Substitutions in a nanobody designed against a DUF3303 domain-containing protein

The target was a DUF3303 domain-containing protein from the TACK group.

Target sequence: MRYVLITKPYGDPSRDEVVKAMGIAKRIVENPESAVPNAKLLFAYAGKAKPEFYTAWEASDPEGLAEEFLKFTPLGFHTELLPVESLDEWLARFI

Starting nanobody, numbered sequentially like the target: EVQLVESGGGLVQAGGSLRLSCVASGIDIEYHRMAWYRQPPGNERDWVATILLRVGAYADSVKGRFTVSRDNAKNTLYLQMNSLEPEDTATYYCWDYRAKIWGQGTLVTVSS

Here is the predicted structure of the unmutated complex.
Amino acid sequence: MRYVLITKPYGDPSRDEVVKAMGIAKRIVENPESAVPNAKLLFAYAGKAKPEFYTAWEASDPEGLAEEFLKFTPLGFHTELLPVESLDEWLARFI
Amino acid sequence: EVQLVESGGGLVQAGGSLRLSCVASGIDIEYHRMAWYRQPPGNERDWVATILLRVGAYADSVKGRFTVSRDNAKNTLYLQMNSLEPEDTATYYCWDYRAKIWGQGTLVTVSS
């Protein structure tokens, strides 16, 4: 099953908190299989206009995603987890 | 109508345990990031714990004593509170970050 995770600031994180959040994001991008075992990173993007991250994953069990991404919470960043399907699959249910 | 309803509060002696419940109606909370907050008497509302799926994160003051969990079949969020201290006395609220709604709160009083 596929998931989109959206990580964005909550309040005004300090410079130190932003640096720590960047370290977590760096580990995820550089070593996704180590960061989230049993999941495959499909894409990762940062907003150019906002300090937000967008990642997409293939995983049979999303609990590892929750474990990794809740590490952002004490740093003033929150993550939404959205179960998703391809747009083609979604549209096919209306034809 | 969408609402969150907390229950399970009461009077307990220090060192005791309580389990709070938050039943959601009108929405399905399975993929929602949910939280418990508490408001001590005469103070502001403080974050206690957050849950995403079955994974919890905790404020330092409650870590190791409190456990957040959910039962998706019952559309219910739980807070297990162990080793309660008088400083845990507060009204406890559940919060749904997606729906942006609070419950009404449930009072927990911890006596020494």

All structures and outcomes here were computed, and none rests on a measurement of binding.

The first variant combined L53F and G56D in the nanobody's CDR2. L53 lay against the target's helical residues P62, E63 and A66, while G56 grazed L70. The variant ranked lower than the starting design. It could not be placed reliably on the target, so neither the added bulk nor the added charge could be singled out.

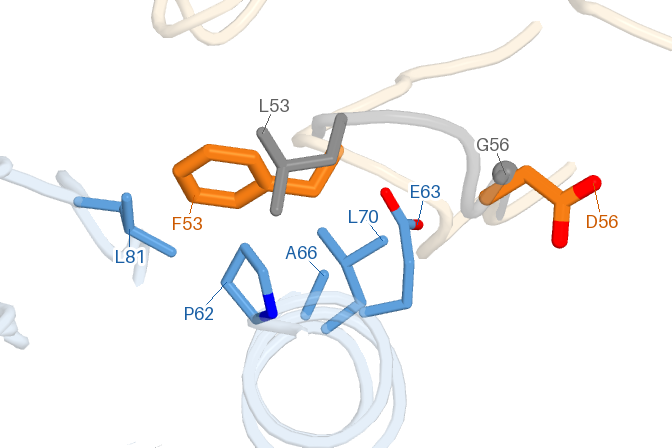
L53F and G56D are overlaid on the earlier pose near target P62, E63, A66 and L70, with old side chains gray, new ones orange and target residues blue. Throughout, dashed lines are the polar contacts of just the one model drawn; only those that persist from model to model count as bonds in the text.

Y97F removed the hydroxyl from a CDR3 tyrosine that had no consistent target contact. The predicted effect was neutral, and the starting design was kept. F97 only brushed the target's H78, suggesting that the hydroxyl contributed little.

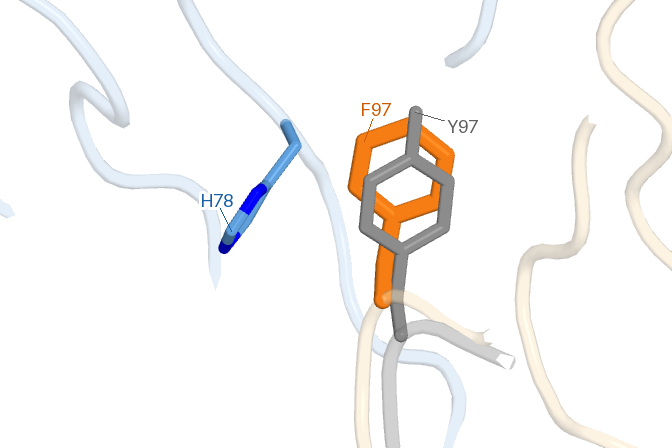
Y97F is shown beside target H78.

In CDR1, Y31L replaced a ring that rested on the target's strand residues L81 and P83. The substitution was predicted to be damaging. No dependable binding arrangement emerged, possibly because leucine could not cover this nonpolar patch as a broad ring did.

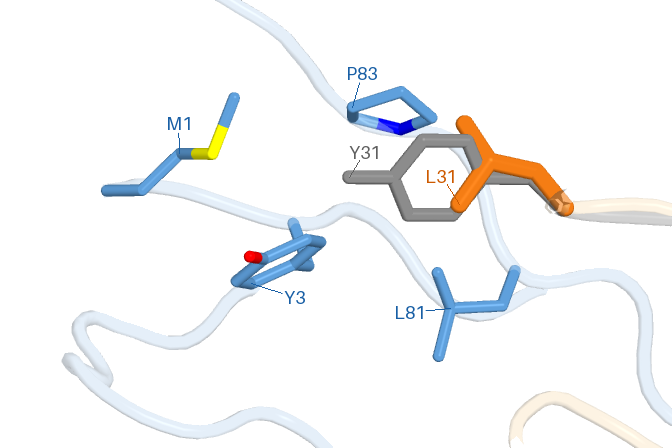
Y31L is overlaid on the earlier pose near target L81 and P83.

The next variant paired R33A in CDR1 with V55T in CDR2. R33 lay against the target's H78 and hydrogen-bonded to it, and V55 contacted the target's A66, E67 and L70. The predicted effect was strongly positive, and this variant became the running best. A33 just reached the target's T79, while T55 kept the valine's contacts and added a hydrogen bond to E63. The nanobody's W47, A57 and W95 gained contacts with target P74, L70 and Y10, respectively. Threonine offers a hydroxyl on a valine-like frame, and removing arginine may have allowed a closer approach, but the two contributions were not separated.

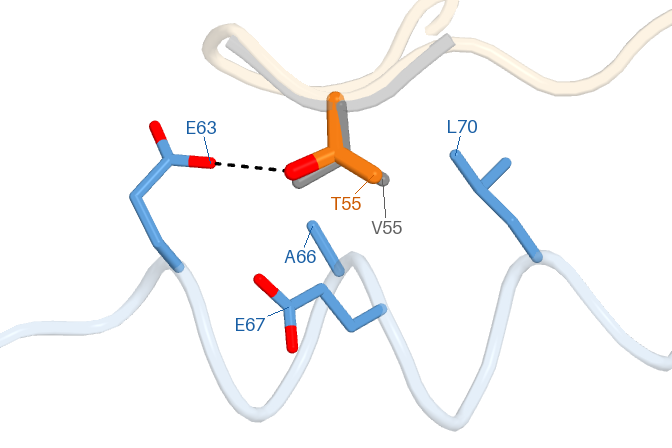
V55T is shown with target E63, A66, E67 and L70.

L52Q and R54H both altered CDR2. L52 sat against the target's A66, L70 and L81, and R54 contacted the target's E63, including through a backbone hydrogen bond. This variant ranked below the running best. H54 preserved both interactions, whereas Q52 lost L81 and hydrogen-bonded to the target's T79 backbone. An amide may suit this nonpolar site poorly, although the loss of arginine's charge near E63 could also have mattered.

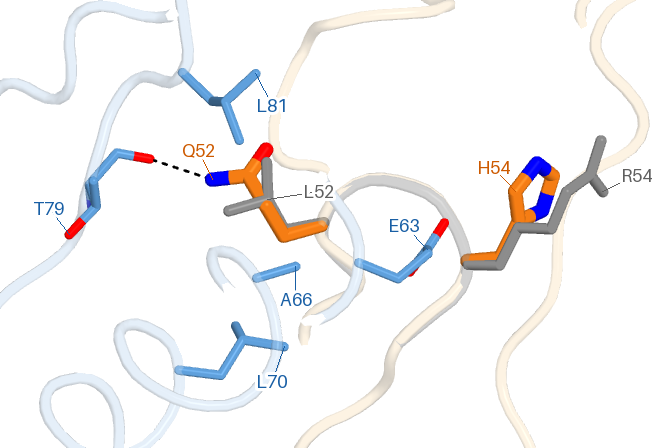
L52Q and R54H are shown with target E63, A66, L70, T79 and L81.

A33F was combined with Y97M. In the running best, A33 lightly touched the target's T79, and Y97 lay against its Y10 and H78. The pair was predicted to be highly damaging. F33 reached target L70, H78 and T79, while M97 left Y10 and contacted K8, H78, T79 and E80. The broader contacts did not explain the decline, though a rigid ring at 33 may have crowded the interface.

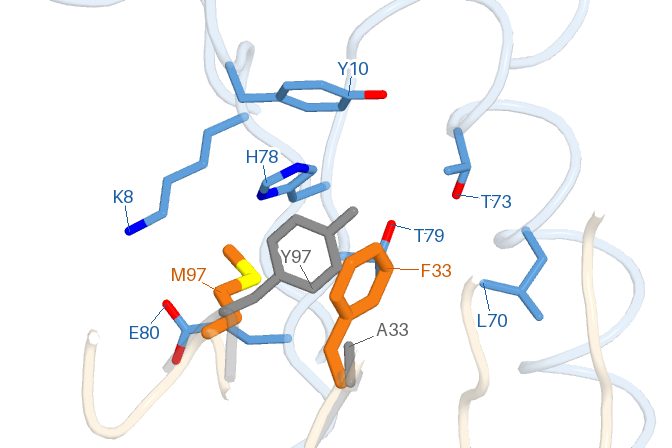
A33F and Y97M are shown with target K8, Y10, L70, H78, T79 and E80.

Y97T put a small polar residue in place of the ring contacting the target's Y10 and H78. It was predicted to be tolerated, leaving the running best unchanged. T97 retained only H78, and the nanobody's W95 also lost Y10, while its T55 gained a backbone hydrogen bond to target E63. The ring appeared dispensable in this background.

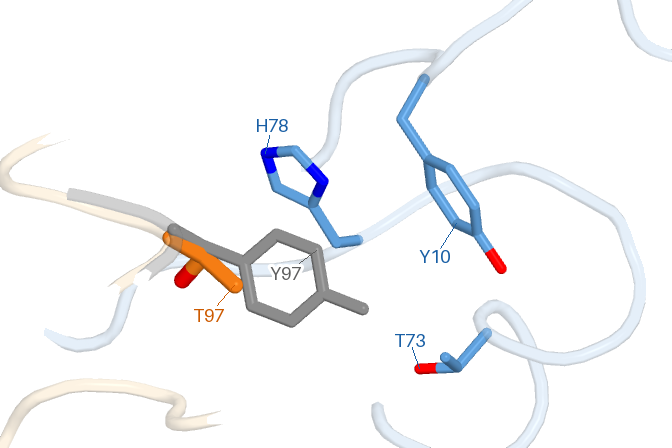
Y97T is shown with target Y10, T73 and H78.

T50S and L53K changed CDR2 residues that touched the target's T73 and its P62 and E63, respectively. The variant ranked much lower. S50 only skimmed target L70 and T73, and K53 left the helix for L81. The nanobody's Y31 and H32 gained contacts along the target strand, but its W47 and W95 lost contacts elsewhere. Either substitution could have shifted the binder by removing nonpolar surface that helped seat it.

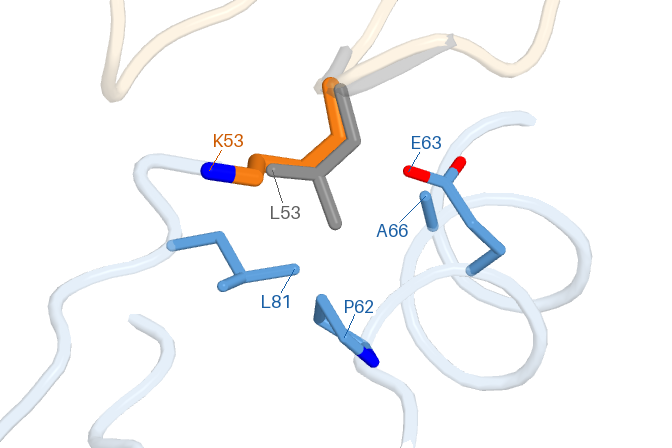
L53K is shown with target P62, E63, A66 and L81.

G56Y was tested with Y97F. G56 lay at the edge of the target's L70, and Y97 contacted its Y10 and H78. The predicted effect was strongly negative. F97 kept both contacts, Y56 still scarcely reached L70, and the nanobody's neighboring A57 lost its contact with that residue. Because Y97F alone had been neutral in the starting design, replacing the glycine was the likelier cause.

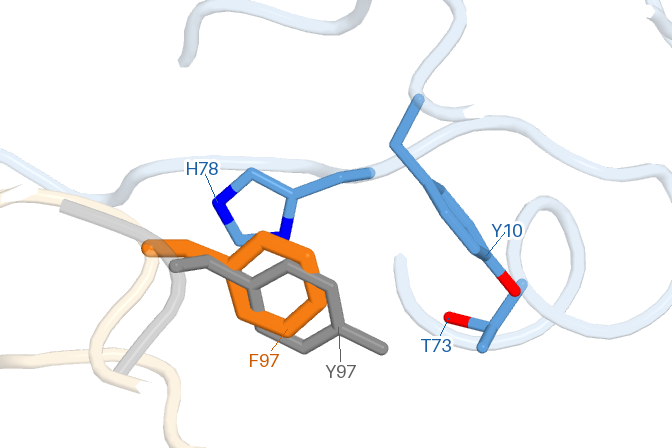
Y97F is shown with target Y10, T73 and H78.

L52N placed a short amide where leucine spanned the target's A66, L70 and L81. It ranked far below the running best. N52 kept L70 and hydrogen-bonded to the target's T79 backbone, but gave up A66 and L81, and the nanobody's T55 also lost A66. As with glutamine, a hydrogen bond seemed a poor exchange for hydrophobic contact between helix and strand.

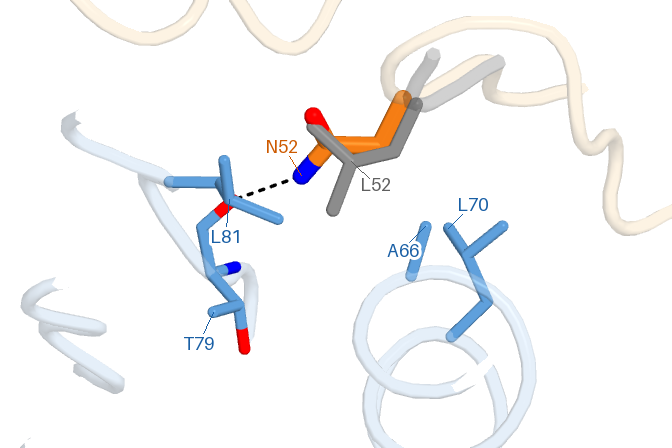
L52N is shown with target A66, L70, T79 and L81.

A33S added a hydroxyl to the alanine that just reached the target's T79. The ranking was essentially unchanged, and the substitution was not carried forward. S33 made the same marginal contact and was probably too short to find a hydrogen-bonding partner.

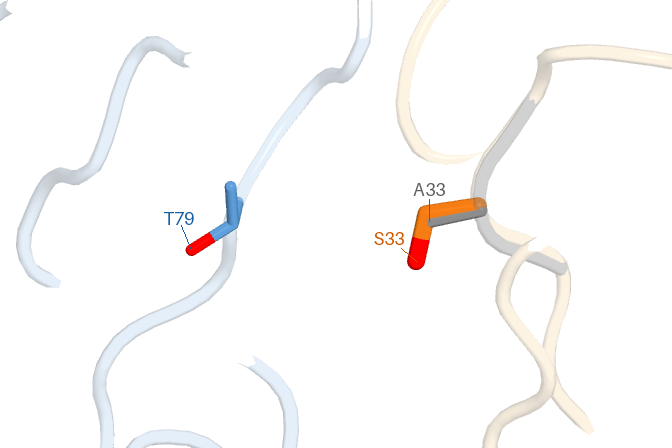
A33S is shown beside target T79.

L53M lengthened the side chain lying against the target's P62 and E63. The predicted effect was negative. M53 kept those contacts and added target A66 and L81, while the nanobody's T55 lost A66. The flexible methionine may have displaced its neighbor, although the contacts gave no clear explanation.

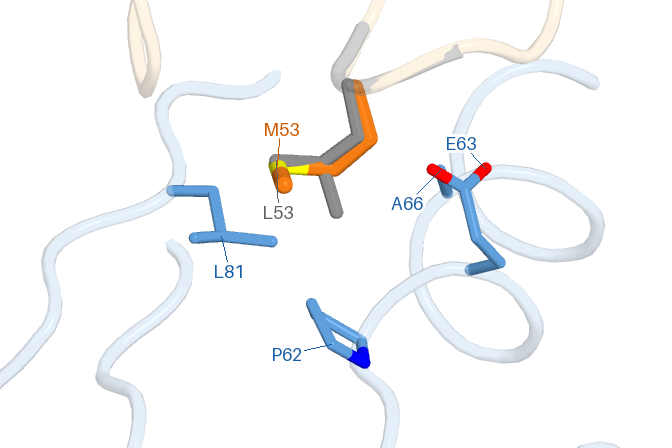
L53M is shown with target P62, E63, A66 and L81.

A33E introduced a longer, acidic side chain where alanine made slight contact with the target's T79. It was predicted to be advantageous and became the running best. E33 lay against target L70 and H78 and hydrogen-bonded to T73 and the T79 backbone. The nanobody's Y97 gained target T73, R98 gained E80, and T55 formed a backbone hydrogen bond to E63, although W47 and W95 lost contacts. Glutamate probably had the reach and the hydrogen-bond acceptors to link helix and strand, a combination absent from the other residues tried here.

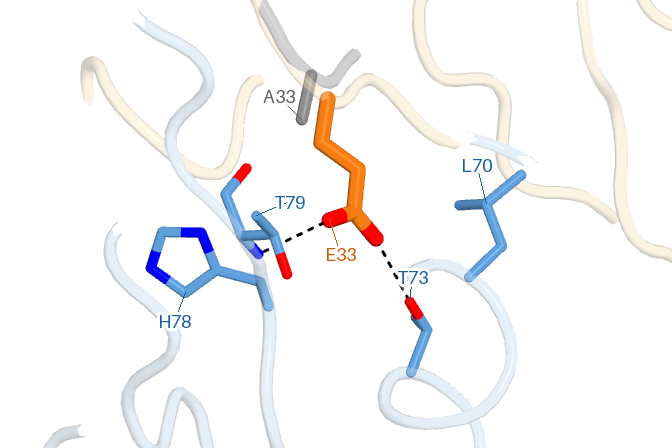
A33E is shown with target L70, T73, H78 and T79.

G56L added a hydrophobic side chain to the glycine bordering the target's L70. This variant ranked far lower than the new running best. L56 still made only glancing contact, so the interface did not account for the drop. All the variants lacking this glycine had ranked lower, suggesting that CDR2 needed a backbone conformation that glycine adopts most easily.

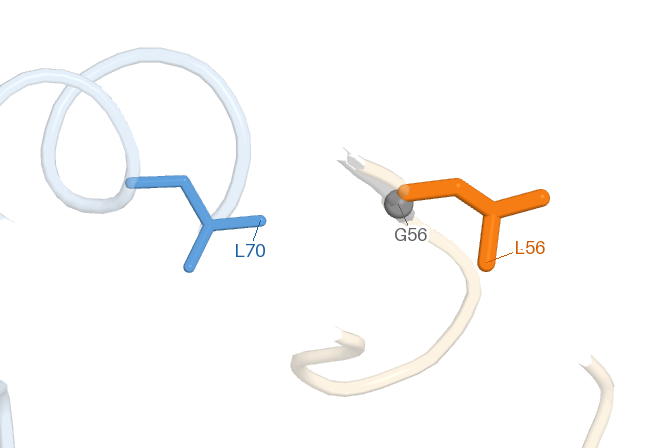
G56L is shown beside target L70.

T50P replaced a threonine that contacted the target's L70 and T73. The substitution was predicted to be severely damaging. The model found no reliable placement for the nanobody. Proline restricts the backbone and lacks an amide hydrogen, and may have distorted the start of CDR2.

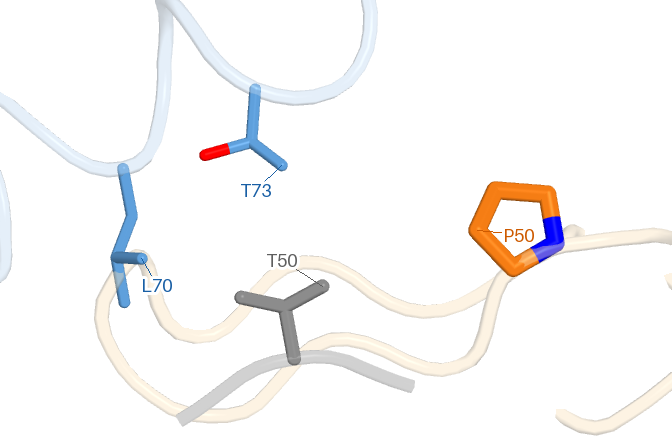
T50P is overlaid on the earlier pose near target L70 and T73.

Y97F was then tested in the E33 background, where the tyrosine touched the target's Y10, T73 and H78. The predicted effect was negligible, and tyrosine was retained. F97 preserved all these contacts, again suggesting that the hydroxyl was unnecessary.

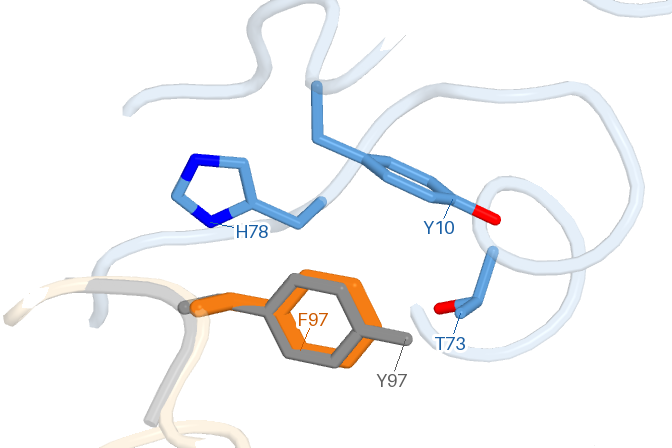
Y97F is shown with target Y10, T73 and H78.

Y97V exchanged the same ring, with its contacts to target Y10, T73 and H78, for a small branched side chain. The predicted effect was large and negative. V97 held only H78, and the nanobody's E33 lost target L70. Since similarly sized threonine had been tolerated alongside A33, the ring may have become important in supporting E33, though the different polarity of valine and threonine could also have contributed.

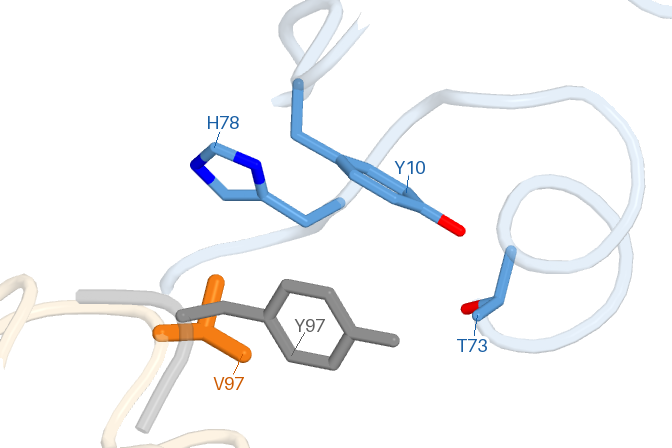
Y97V is shown with target Y10, T73 and H78.

Y31N and L52V shortened two side chains, the first resting on the target's L81 and P83 and the second on its A66, L70 and L81. The pair ranked much lower. V52 kept the leucine's partners, but N31 only grazed its own. The nanobody's E33 lost target L70 and its hydrogen bond to T73, and Y97 also lost T73, despite new framework contacts from Y37 and W47. Removal of the ring at 31 was a plausible cause, given the Y31L result, but valine could not be excluded.

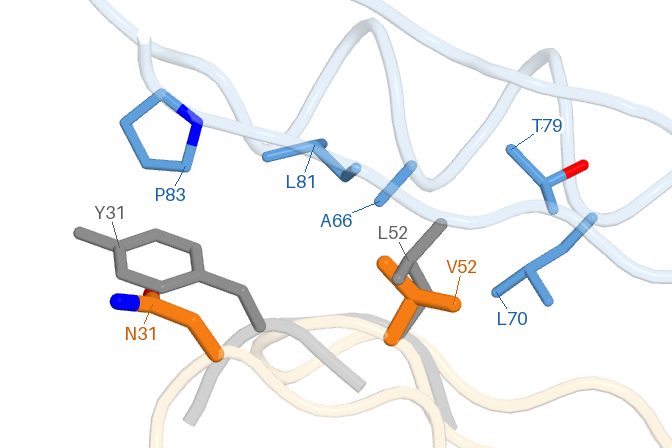
Y31N and L52V are shown with target A66, L70, T79, L81 and P83.

The best design overall was the A33E variant, which differed from the start by R33E and V55T. It ranked far higher than the starting design, and its interface was predicted with confidence.

Final sequence: EVQLVESGGGLVQAGGSLRLSCVASGIDIEYHEMAWYRQPPGNERDWVATILLRTGAYADSVKGRFTVSRDNAKNTLYLQMNSLEPEDTATYYCWDYRAKIWGQGTLVTVSS

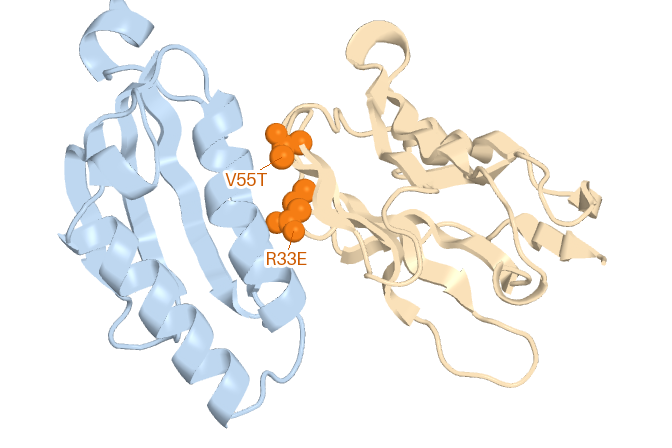
The final complex is shown with the target pale blue, the nanobody pale orange and the side chains that differ from the start as orange spheres.

Overall, the predictions favored a binder that covered the target's nonpolar helix and strand surface and added well-placed hydrogen bonds. On the nanobody, this meant tyrosine at 31 over target L81 and P83, leucine at 52 between A66, L70 and L81, and leucine at 53 against P62 and E63. Glutamate at 33 supplied hydrogen bonds to target T73 and the T79 backbone, and alongside it an aromatic ring at 97 was preferred, with or without a hydroxyl. Threonine at 50 contacted target L70 and T73, while R54 and T55 engaged E63 through a salt bridge and hydrogen bonds, although neither of these two was tested alone. The predictions argued against smaller residues at 31, amides at 52, proline at 50, methionine at 53, valine at 97 alongside E33, and replacing G56. Additional contacts alone did not ensure a higher rank.